The target was a bacterial DUF1579 domain-containing protein.

Target sequence: MALIAPAFASGSAAATASPAPPAEAAKPAARPTQGRPDPVAMMAAQKQAIAPLAFMDGEWRGTASTTLPDGSKHVLTQTERVGSFLDGSVKVIEGRGYEADGRVGFNALGIVYFDNARKALRFQAHAMGNSGEYSFKQTADGFVWEIPAGPMTIRYTATIKGGEWHEVGDRVIPGAPDVRFFEMNLKRIGDSSWPAADAVAQE

Starting antibody Fv, numbered sequentially along each chain: VH: QVQLVQSGAEVKKPGASVKVSCKASGYNFLGYTSVWVRQAPGQGLEWMGDLNGYFGRTFYSENFKGRVTMTRDTSTSTVYMELSSLRSEDTAVYYCARFDFLKLIIDHWGQGTLVTVSS VL: DIQMTQSPSSLSASVGDRVTITCQASQDIGVYLSWYQQKPGKAPKLLIYYAKFLADGVPSRFSGSGSGQDYTLTISSLQPEDFATYYCLQTTNVPYTFGQGTKLEIK

The two are predicted to dock like this:
Amino acid sequence: MALIAPAFASGSAAATASPAPPAEAAKPAARPTQGRPDPVAMMAAQKQAIAPLAFMDGEWRGTASTTLPDGSKHVLTQTERVGSFLDGSVKVIEGRGYEADGRVGFNALGIVYFDNARKALRFQAHAMGNSGEYSFKQTADGFVWEIPAGPMTIRYTATIKGGEWHEVGDRVIPGAPDVRFFEMNLKRIGDSSWPAADAVAQE
Amino acid sequence: QVQLVQSGAEVKKPGASVKVSCKASGYNFLGYTSVWVRQAPGQGLEWMGDLNGYFGRTFYSENFKGRVTMTRDTSTSTVYMELSSLRSEDTAVYYCARFDFLKLIIDHWGQGTLVTVSS
Amino acid sequence: DIQMTQSPSSLSASVGDRVTITCQASQDIGVYLSWYQQKPGKAPKLLIYYAKFLADGVPSRFSGSGSGQDYTLTISSLQPEDFATYYCLQTTNVPYTFGQGTKLEIK
């Protein structure tokens, strides 16, 4: 998963602090259960929406490159660990970028889940002390996820096939050409050791 | 609310150094670049350099020829600009500002710090 | 380095006038052009970004246009509070460069 801290910092407060329109407080519950959710059906819908993302599973390593203000590239050794939690109801991704001297220069956790109310995949991301929730859409051989930033959208487009994960990030402004600022190239290096193999025993 | 609060005015002699602080609040400091811009009396705006909060990388204007150093303290969300070997033409108001690296805009400015260099 | 040239360097106008300020880049900067207003003794304030989008709280009498190398800031009906110096800024590459400024005086 290709995360950069500026995108998370830009969106974190908006995702959690939006002034809700009056929630129609006169309703018996702020979120009544009309169409009372059936937990079994909702869990099944989640698993069904997540199952096609199995191509992401594994451990991955390669490079992540961000274009800097002088036109040069800042390159990290990037790893991604991807697996499923909650018996296949969510996909969890940990991204880690290493600087040339071996320090961790970037670390992020992402969760892909199915939002039953929206009938769509969503992407919750956490990095560098910030959190946000974004659109996520599966494509024929990958996915697209987007971060809205006023009239600009940050669009990440991934293609994953043949054990190769290629992901690019573009600035998208209406009426202007897209501008590429990010590129990640990873190879699959093994099965995911995540989540842990065994549950915590009740005893 | 985004705030950038700078240290107070300074009076320095030629040849000395000055270190101006800029404390950020109301946003995640690591998600932005901090820029420094100066304005001599009656003059326009001049970019001095920036410090990327996430990567820690700096870019400096050639006009300062290695006299400027920018640093950060991530635990206090504070950036510093130090200008050495001061000359009288360094008398100016020094601004810190928040630069959104993804949007490529400066969207918030500190109040400015007057540095006066006189013998 | 990308040079930003503003025209005019100064101008005088009356309340209610339409005012146009131009900014020219020495090379293609796309839409990565911003406009700032600065009043005496104050920090600059963002007016326009991506050449044409108003920053929050900026009155609709301000507008921007252009792409590539030529950009225009327009004030459709000048108000007394618009007396200020205006700067364009390119942010495609470091060094980030300001235009030299346009001082707007009200007659």
């Amino acid at each position: 998963m290709a995360l950069i801290a500026p995108a998370f910092a830009s969106g974190s407060a908006a995702a959690t602090a939006s002034p809700a329109p009056p929630a129609e407080a006169a309703k018996p519950a702020a979120r009544p259960t009309q169409g009372r959710p059936d937990p079994v059906a909702m869990m099944a819908a989640q698993k069904q929406a997540i199952a096609p993302l199995a191509f992401m599973d594994g451990e991955w390593r390669g490079t992540a490159s961000t274009t800097l203000p002088d036109g040069s590239k800042h390159v990290l050794t990037q790893t991604e660990r991807v697996g499923s939690f909650l018996d296949g109801s969510v996909k969890v991704i940990e991204g880690r970028g290493y600087e040339a001297d071996g320090r961790v220069g970037f670390n992020a956790l992402g969760i892909v889940y199915f939002d039953n109310a929206r009938k769509a995949l969503r992407f919750q991301a956490h990095a560098m002390g910030n959190s946000g929730e974004y659109s996520f859409k599966q494509t024929a051989d990958g996915f697209v996820w987007e971060i809205p930033a006023g009239p600009m959208t940050i669009r990440y487009t991934a293609t994953i096939k043949g054990g190769e994960w290629h992901e690019v990030g573009d600035r998208v402004i209406p009426g202007a050409p897209d501008v590429r600022f990010f590129e990640m190239n990873l190879k699959r290096i093994g099965d995911s050791s995540w989540p842990a193999a065994d549950a915590v025993a009740q005893e | 609310q985004v705030q950038l609060v700078q240290s107070g005015a300074e009076v320095k002699k030629p040849g000395a150094s000055v270190k101006v602080s800029c404390k950020a609040s109301g946003y995640n400091f690591l998600g932005y670049t901090s820029v420094w811009v100066r304005q001599a009396p009656g003059q326009g705006l001049e970019w001095m350099g920036d410090l990327n909060g996430y990567f820690g990388r700096t870019f400096y204007s050639e006009n300062f020829k290695g006299r400027v150093t920018m640093t950060r303290d991530t635990s206090t969300s504070t950036v510093y600009m130090e200008l050495s070997s001061l000359r009288s033409e360094d008398t100016a108001v020094y601004y810190c500002a928040r630069f959104d690296f993804l949007k490529l805009i400066i969207d918030h400015w500190g109040q400015g710090t007057l540095v006066t260099v006189s013998s | 380095d990308i040079q930003m040239t503003q025209s005019p360097s100064s101008l005088s106008a009356s309340v209610g006038d339409r005012v146009t300020i131009t900014c020219q880049a020495s090379q293609d900067i796309g839409v990565y052009l911003s406009w700032y207003q600065q009043k005496p003794g104050k920090a600059p304030k963002l007016l326009i970004y991506y050449a044409k989008f108003l920053a929050d709280g900026v009155p609709s009498r301000f507008s921007g246009s252009g792409s590539g190398q030529d950009y225009t800031l327009t004030i459709s009906s000048l108000q007394p509070e618009d007396f200020a110096t205006y700067y364009c800024l390119q942010t495609t590459n470091v060094p980030y460069t300001f235009g030299q400024g346009t001082k707007l005086e009200i007659k």

Every structure and binding outcome described here was computed, not measured.

The first round put serine in place of heavy Gly31, a CDR-H1 residue that only grazed the target's Pro6 and Ala9. Honestly, the mutant looked like an improvement in the prediction, and it became the running best. Ser31 hydrogen-bonded to the target's Asn130, already a partner of heavy Asn28. That bond, impossible for a glycine side chain, probably outweighed heavy Phe55 losing the target's Thr66 and Leu68.

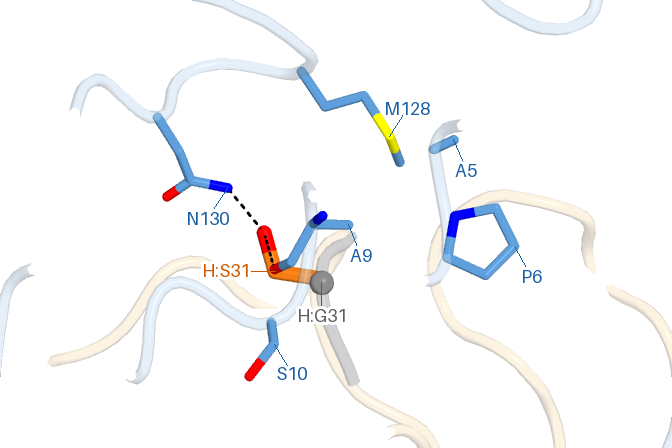
Serine in place of heavy Gly31 near the target's Pro6, Ala9 and Asn130, with the old side chain gray, the new one orange and target residues blue. Throughout, dashed lines are the polar contacts of just the one model drawn; a bond that most other predictions lack is treated as absent in the text.

Round two put isoleucine in place of heavy Tyr32, heavy Phe55 and light Val31, and glutamine in place of heavy Leu102. Tyr32 had hydrogen-bonded to the target's Ser10 backbone, Phe55 made only glancing contacts, and Val31 touched its Ile173 and Ala176. Leu102, in CDR-H3, lay against the target's Pro6, Ala7, Ile154 and Phe181 and bonded through its backbone to Arg171. The binder bearing these mutations was predicted to engage the target far less tightly than the running best. It could not be placed reliably. Polar glutamine may have suited that greasy patch poorly, though no mutation was isolated.

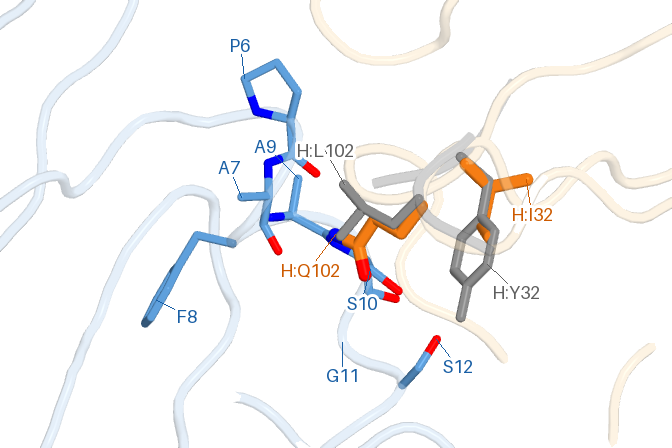
Glutamine at heavy 102 and isoleucine at heavy 32, overlaid on the earlier pose near the target's Pro6, Ala7 and Ser10.

Round three put leucine in place of heavy Asn28 and Tyr54, proline in place of heavy Leu102, and serine in place of light Asn93. Asn28 had hydrogen-bonded to the target's Asn130 and Met128 backbone, while Tyr54 bonded to its Gly105 backbone and touched Met128. Leu102 occupied the greasy patch, and Asn93 skimmed the target's Pro69 to Gly71. Modelled in complex, the variant was seemingly no different as a binder and was not kept. Leu28 rested on the target's Gly129 and Asn130, Leu54 on Ala9 and Met128, and Pro102 on Ser10, retaining the Arg171 bond. Heavy Phe55 regained its lost contacts, so new packing may have offset lost hydrogen bonds.

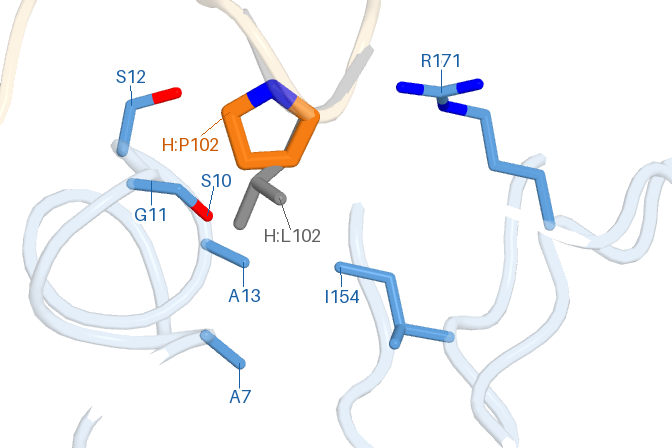
Proline in place of heavy Leu102, with the target's Ser10, Ile154 and Arg171.

Round four put isoleucine in place of light Val94, which touched the target's Pro69 and Asp70 from CDR-L3 and shared a backbone hydrogen bond with Pro69. The modelled mutant looked like a wash and was set aside. Every contact persisted, so the extra carbon apparently added little.

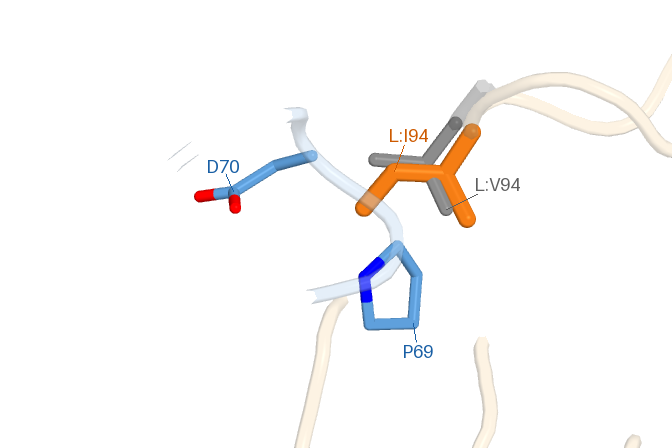
Isoleucine in place of light Val94, beside the target's Pro69 and Asp70.

Round five put isoleucine in place of heavy Tyr54, glycine in place of heavy Leu104 and light Phe53, and glutamate in place of light Tyr96. In that order, the old residues met the target at Gly105 and Met128, at Arg171, at Pro151, and faintly at Pro69. This binder was predicted to engage far less tightly than the running best, with no trustworthy pose. Stripping two hydrophobic side chains down to glycine plausibly removed packing and loosened their loops.

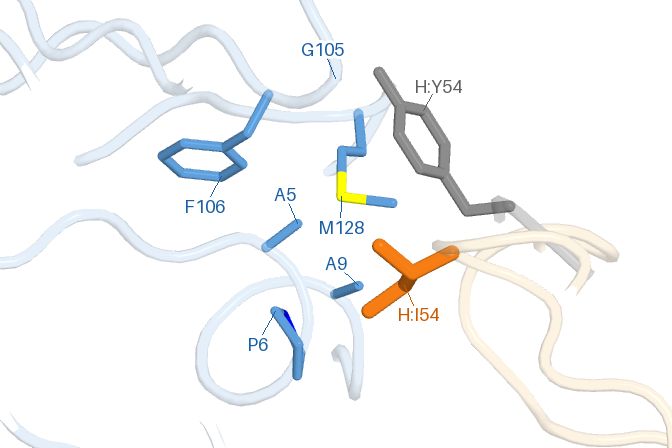
Isoleucine at heavy 54, overlaid on the earlier pose near the target's Gly105 and Met128.

Round six put serine in place of heavy Asn28, the hydrogen-bond partner of the target's Met128 and Asn130. In the model, the variant was a weaker binder and was dropped. Ser28 scarcely reached either residue. It was probably too short to bond as asparagine had or to pack as leucine had.

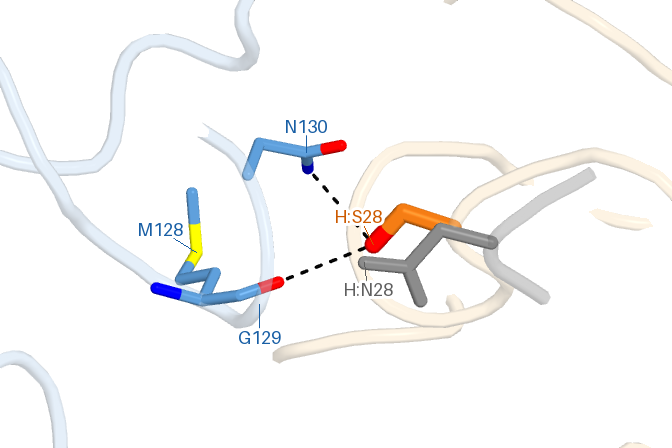
Serine in place of heavy Asn28, near the target's Met128 and Asn130.

Round seven put leucine in place of heavy Phe59, a CDR-H2 residue covering the target's Leu68, Pro69 and Asp70. Honestly, the prediction looked like a step backward. Leu59 held only Asp70. Light Tyr96 gained contact with the target's Pro69, but hydrogen bonds from heavy Arg57 to its His74 and from light Val94 to its Pro69 disappeared. The broad ring seems to have helped seat this stretch of the target.

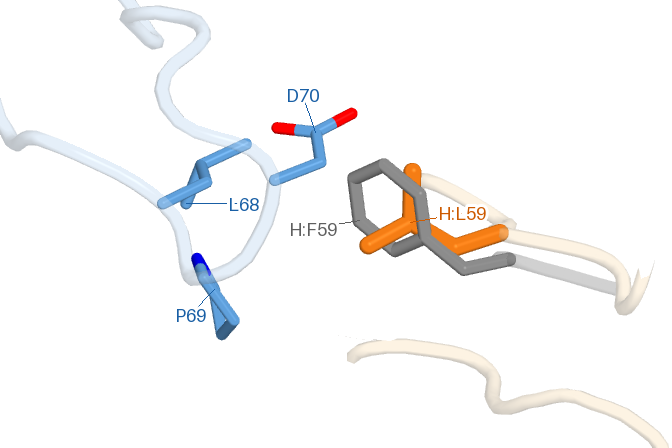
Leucine in place of heavy Phe59, with the target's Leu68, Pro69 and Asp70.

Round eight put isoleucine in place of heavy Tyr54, asparagine in place of heavy Phe55, arginine in place of heavy Leu104, and threonine in place of light Val94. Tyr54 had met the target's Gly105 and Met128, Leu104 its Arg171, and Val94 its Pro69 and Asp70, while Phe55 was peripheral. The binder was computed to engage far less tightly than the running best, and its placement was uncertain. Ile54 also featured in round five, which made it a suspect without proving it responsible.

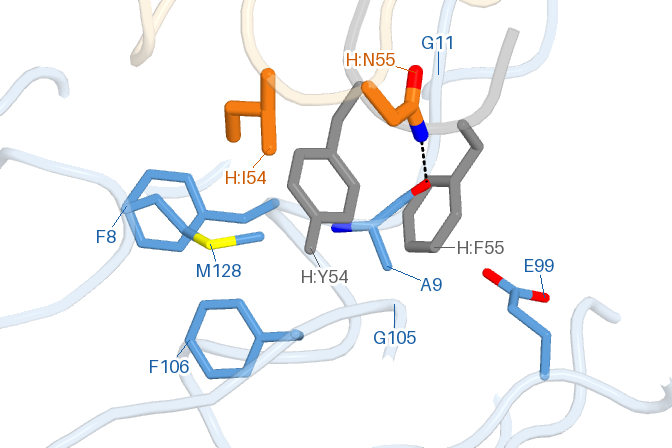
Isoleucine at heavy 54 and asparagine at heavy 55, near the target's Phe8, Gly105 and Met128.

Round nine put only asparagine in place of heavy Phe55, which brushed the target's Ala5, Pro6, Glu99 and Gly105. The modelled variant was seemingly no different as a binder and was not kept. Asn55 just grazed the target's Phe8. The ring apparently contributed little, and this mutation alone could not explain round eight.

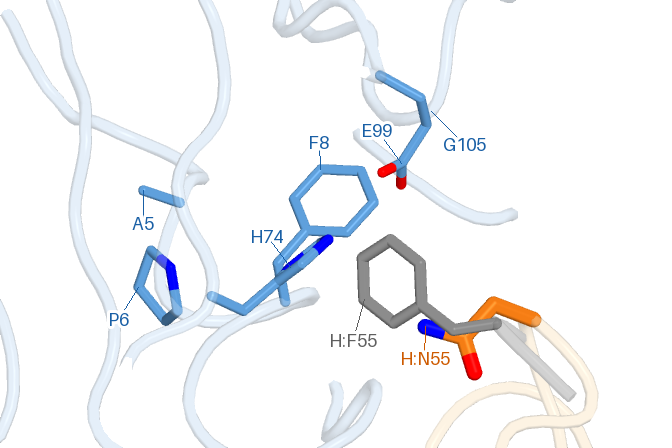
Asparagine in place of heavy Phe55, near the target's Ala5, Pro6 and Phe8.

Round ten put isoleucine in place of light Asn93, in CDR-L3, which skimmed the target's Pro69, Asp70 and Gly71. The mutant looked like a predicted improvement and became the running best. Ile93 settled against Asp70, so a compact, branched side chain probably fitted this turn more snugly than the loosely engaged amide.

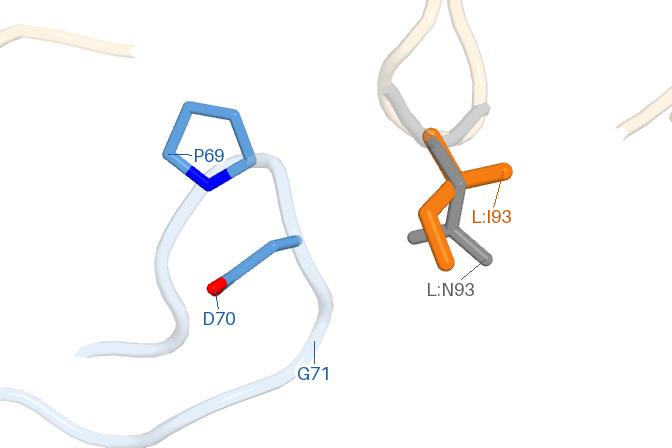
Isoleucine in place of light Asn93, beside the target's Pro69, Asp70 and Gly71.

Round eleven put phenylalanine in place of heavy Leu102, which now touched the target's Pro6, Ala7, Ala9 and Ile154 and still bonded to Arg171. This binder was expected to engage about as tightly as the running best, which stayed. Phe102 met the target's Phe8, Ala9, Ile154 and Phe181 and kept the backbone bond. Heavy Phe55 lost the target's His74 and heavy Phe101 its Pro6, so gains and losses may have cancelled.

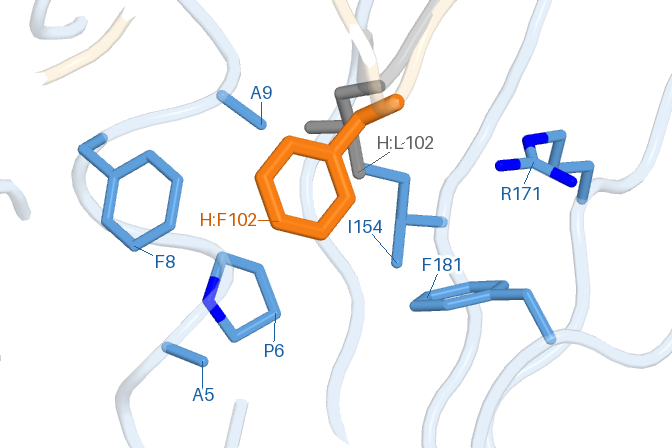
Phenylalanine in place of heavy Leu102, with the target's Phe8, Ile154, Arg171 and Phe181.

Round twelve put lysine in place of heavy Tyr54, leucine in place of light Val31 and Phe53, and tryptophan in place of light Tyr32. Tyr54 had contacted the target's Gly105 and Met128, Val31 its Ile173 and Ala176, Phe53 its Pro151, and Tyr32 its Ile173 and Val179. The variant was a much weaker binder in the model, with no dependable pose. Enlarging both CDR-L1 residues may have crowded the target's Ile173, though the other mutations could equally be responsible.

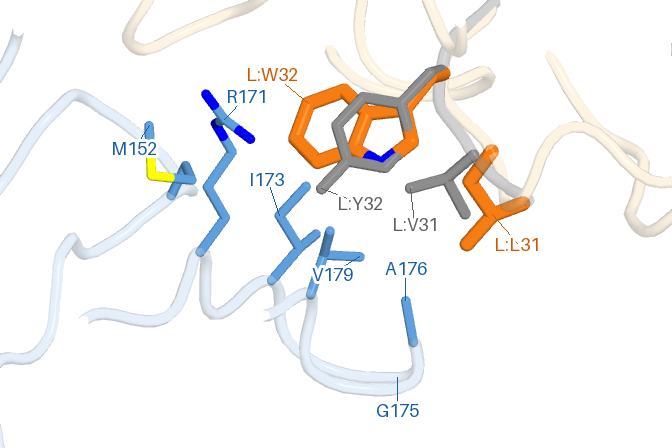
Tryptophan at light 32 and leucine at light 31, overlaid on the earlier pose near the target's Ile173, Ala176 and Val179.

Round thirteen put phenylalanine in place of light Tyr32, the neighbor of the target's Ile173 and Val179. Honestly, the prediction looked like a wash, and the running best stood. Both contacts survived, suggesting that the ring did the work and the hydroxyl was dispensable.

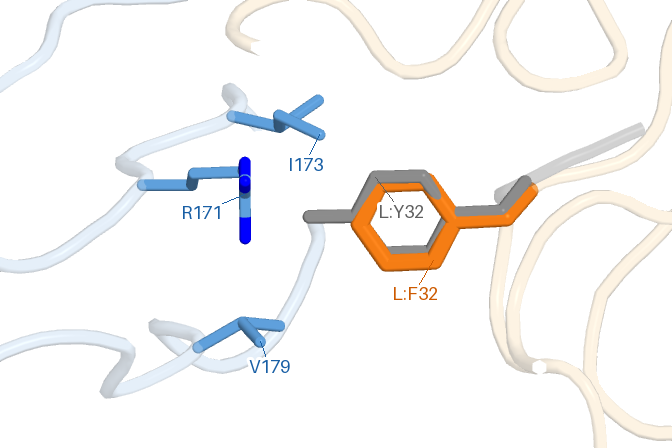
Phenylalanine in place of light Tyr32, beside the target's Ile173 and Val179.

Round fourteen put phenylalanine in place of light Ile93, which leaned on the target's Asp70. The binder bearing it was predicted to engage far less tightly than the running best. No reliable pose emerged to explain this, but a rigid ring was probably too bulky where smaller side chains had fitted.

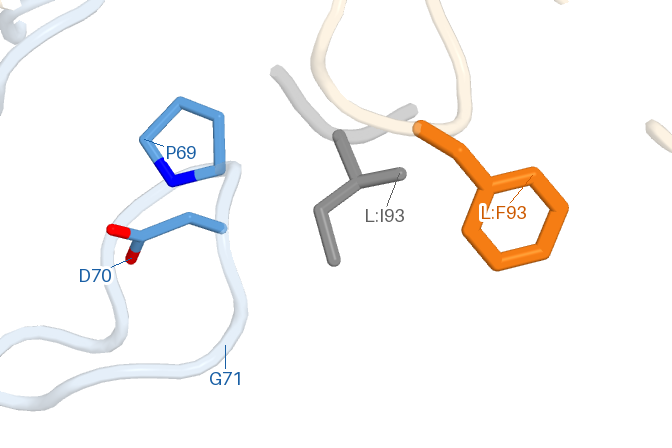
Phenylalanine in place of light Ile93, near the target's Pro69, Asp70 and Gly71.

Round fifteen put tyrosine in place of light Phe53, which rested on the target's Pro151 from CDR-L2. Modelled in complex, the variant was seemingly no different as a binder and was set aside. Tyr53 kept that contact, and either aromatic face apparently suited the proline.

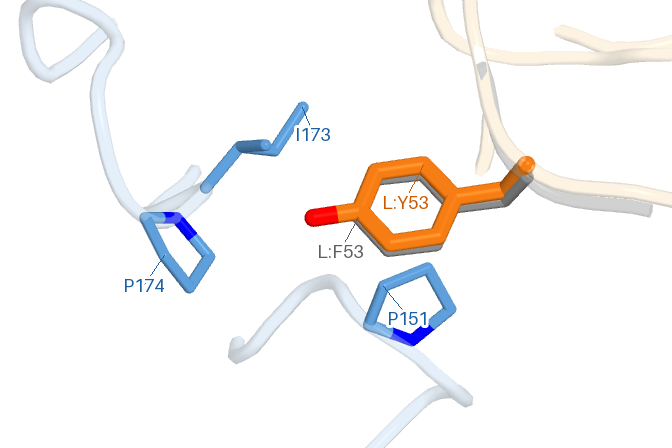
Tyrosine in place of light Phe53, with the target's Pro151 and Pro174.

Round sixteen put phenylalanine in place of heavy Leu102 and light Tyr32, lysine in place of heavy Leu104, and glutamine in place of light Thr92. Leu102 had occupied the target's Ile154 patch, Leu104 touched its Arg171, Tyr32 touched its Ile173 and Val179, and Thr92 grazed its Pro69. The computed mutant looked like an improvement and became the running best.

Phe102 spanned the target's Ala5, Pro6, Ala7, Ile154 and Phe181, while Phe32 added Arg171 and light Phe53 added Pro174. Gln92 remained marginal, the losses of round eleven recurred, and Lys104 lay against the target's Arg171 despite their like charges. Broader packing may have helped, but each phenylalanine had been neutral alone, and the contacts singled out no cause.

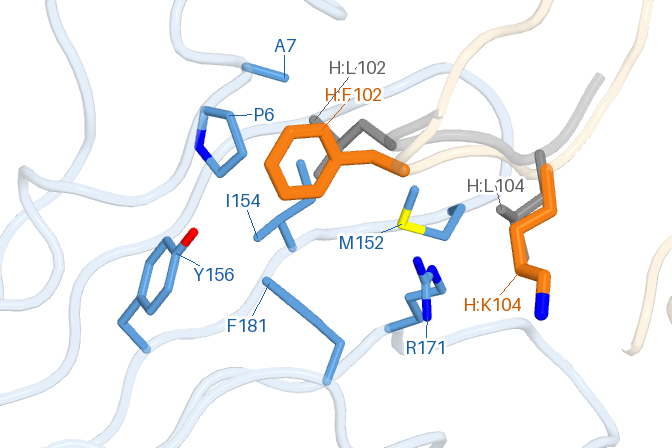
Phenylalanine at heavy 102 and lysine at heavy 104, with the target's Ile154, Arg171 and Phe181.

Round seventeen put valine in place of heavy Leu30, isoleucine in place of heavy Arg57, and arginine in place of heavy Phe59 and light Tyr50. Leu30 had brushed the target's Met128, and Arg57 touched its Leu68 and hydrogen-bonded to His74. Phe59 covered the target's Leu68 to Asp70, and Tyr50 its Pro151, Met152 and Ile173. This binder was predicted to engage far less tightly than the running best and could not be placed with confidence. Trading two rings for charges on largely nonpolar surfaces was a plausible cause.

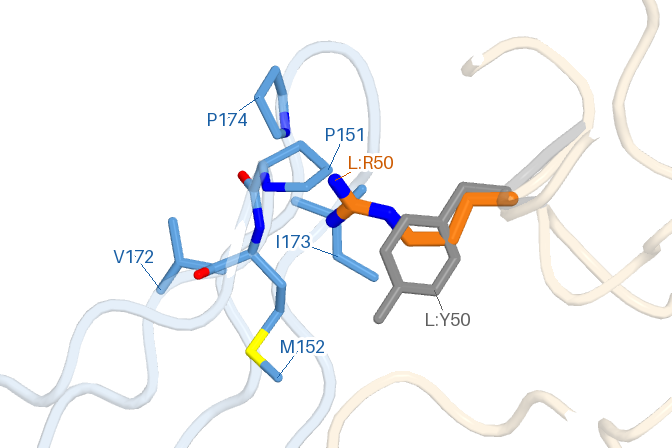
Arginine at light 50, overlaid on the earlier pose near the target's Pro151, Met152 and Ile173.

The best design overall came from round sixteen and carried heavy Ser31, Phe102 and Lys104 with light Phe32, Gln92 and Ile93. It was predicted to bind far better than the starting design, through a confidently modelled interface.

Final sequence: VH: QVQLVQSGAEVKKPGASVKVSCKASGYNFLSYTSVWVRQAPGQGLEWMGDLNGYFGRTFYSENFKGRVTMTRDTSTSTVYMELSSLRSEDTAVYYCARFDFFKKIIDHWGQGTLVTVSS VL: DIQMTQSPSSLSASVGDRVTITCQASQDIGVFLSWYQQKPGKAPKLLIYYAKFLADGVPSRFSGSGSGQDYTLTISSLQPEDFATYYCLQTQIVPYTFGQGTKLEIK

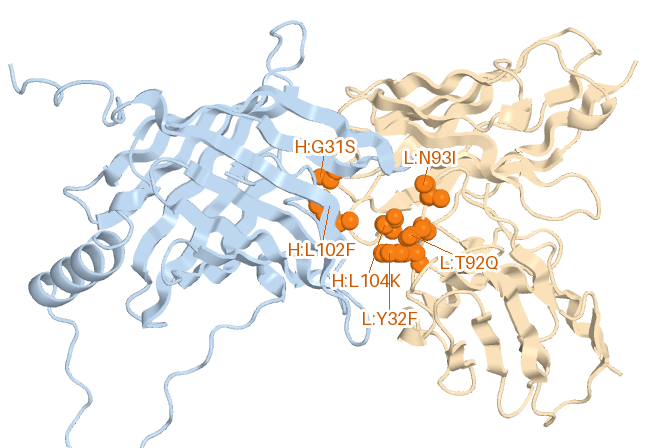
The final complex, with the target pale blue, the binder pale orange and side chains that differ from the start as orange spheres.

For this target, the predictions favored hydrogen-bonding side chains at heavy 28 and 31, namely asparagine and serine, facing its Asn130. Along the target's Leu68 to His74, they favored heavy Arg57, the ring of heavy Phe59, and branched aliphatic residues at light 93 and 94. Leucine or phenylalanine at heavy 102 suited the target's Ile154 patch, with a backbone bond to Arg171. Aromatic rings at light 32, 50 and 53 covered the target's Pro151, Met152, Ile173 and Val179. Heavy Tyr54 stayed on the target's Met128, whereas heavy 55 tolerated losing its ring.

The predictions argued against serine at heavy 28, leucine at heavy 59 and phenylalanine at light 93. They also disfavored most sets of mutations that disturbed several contacts at once, although the individual culprits remained unknown.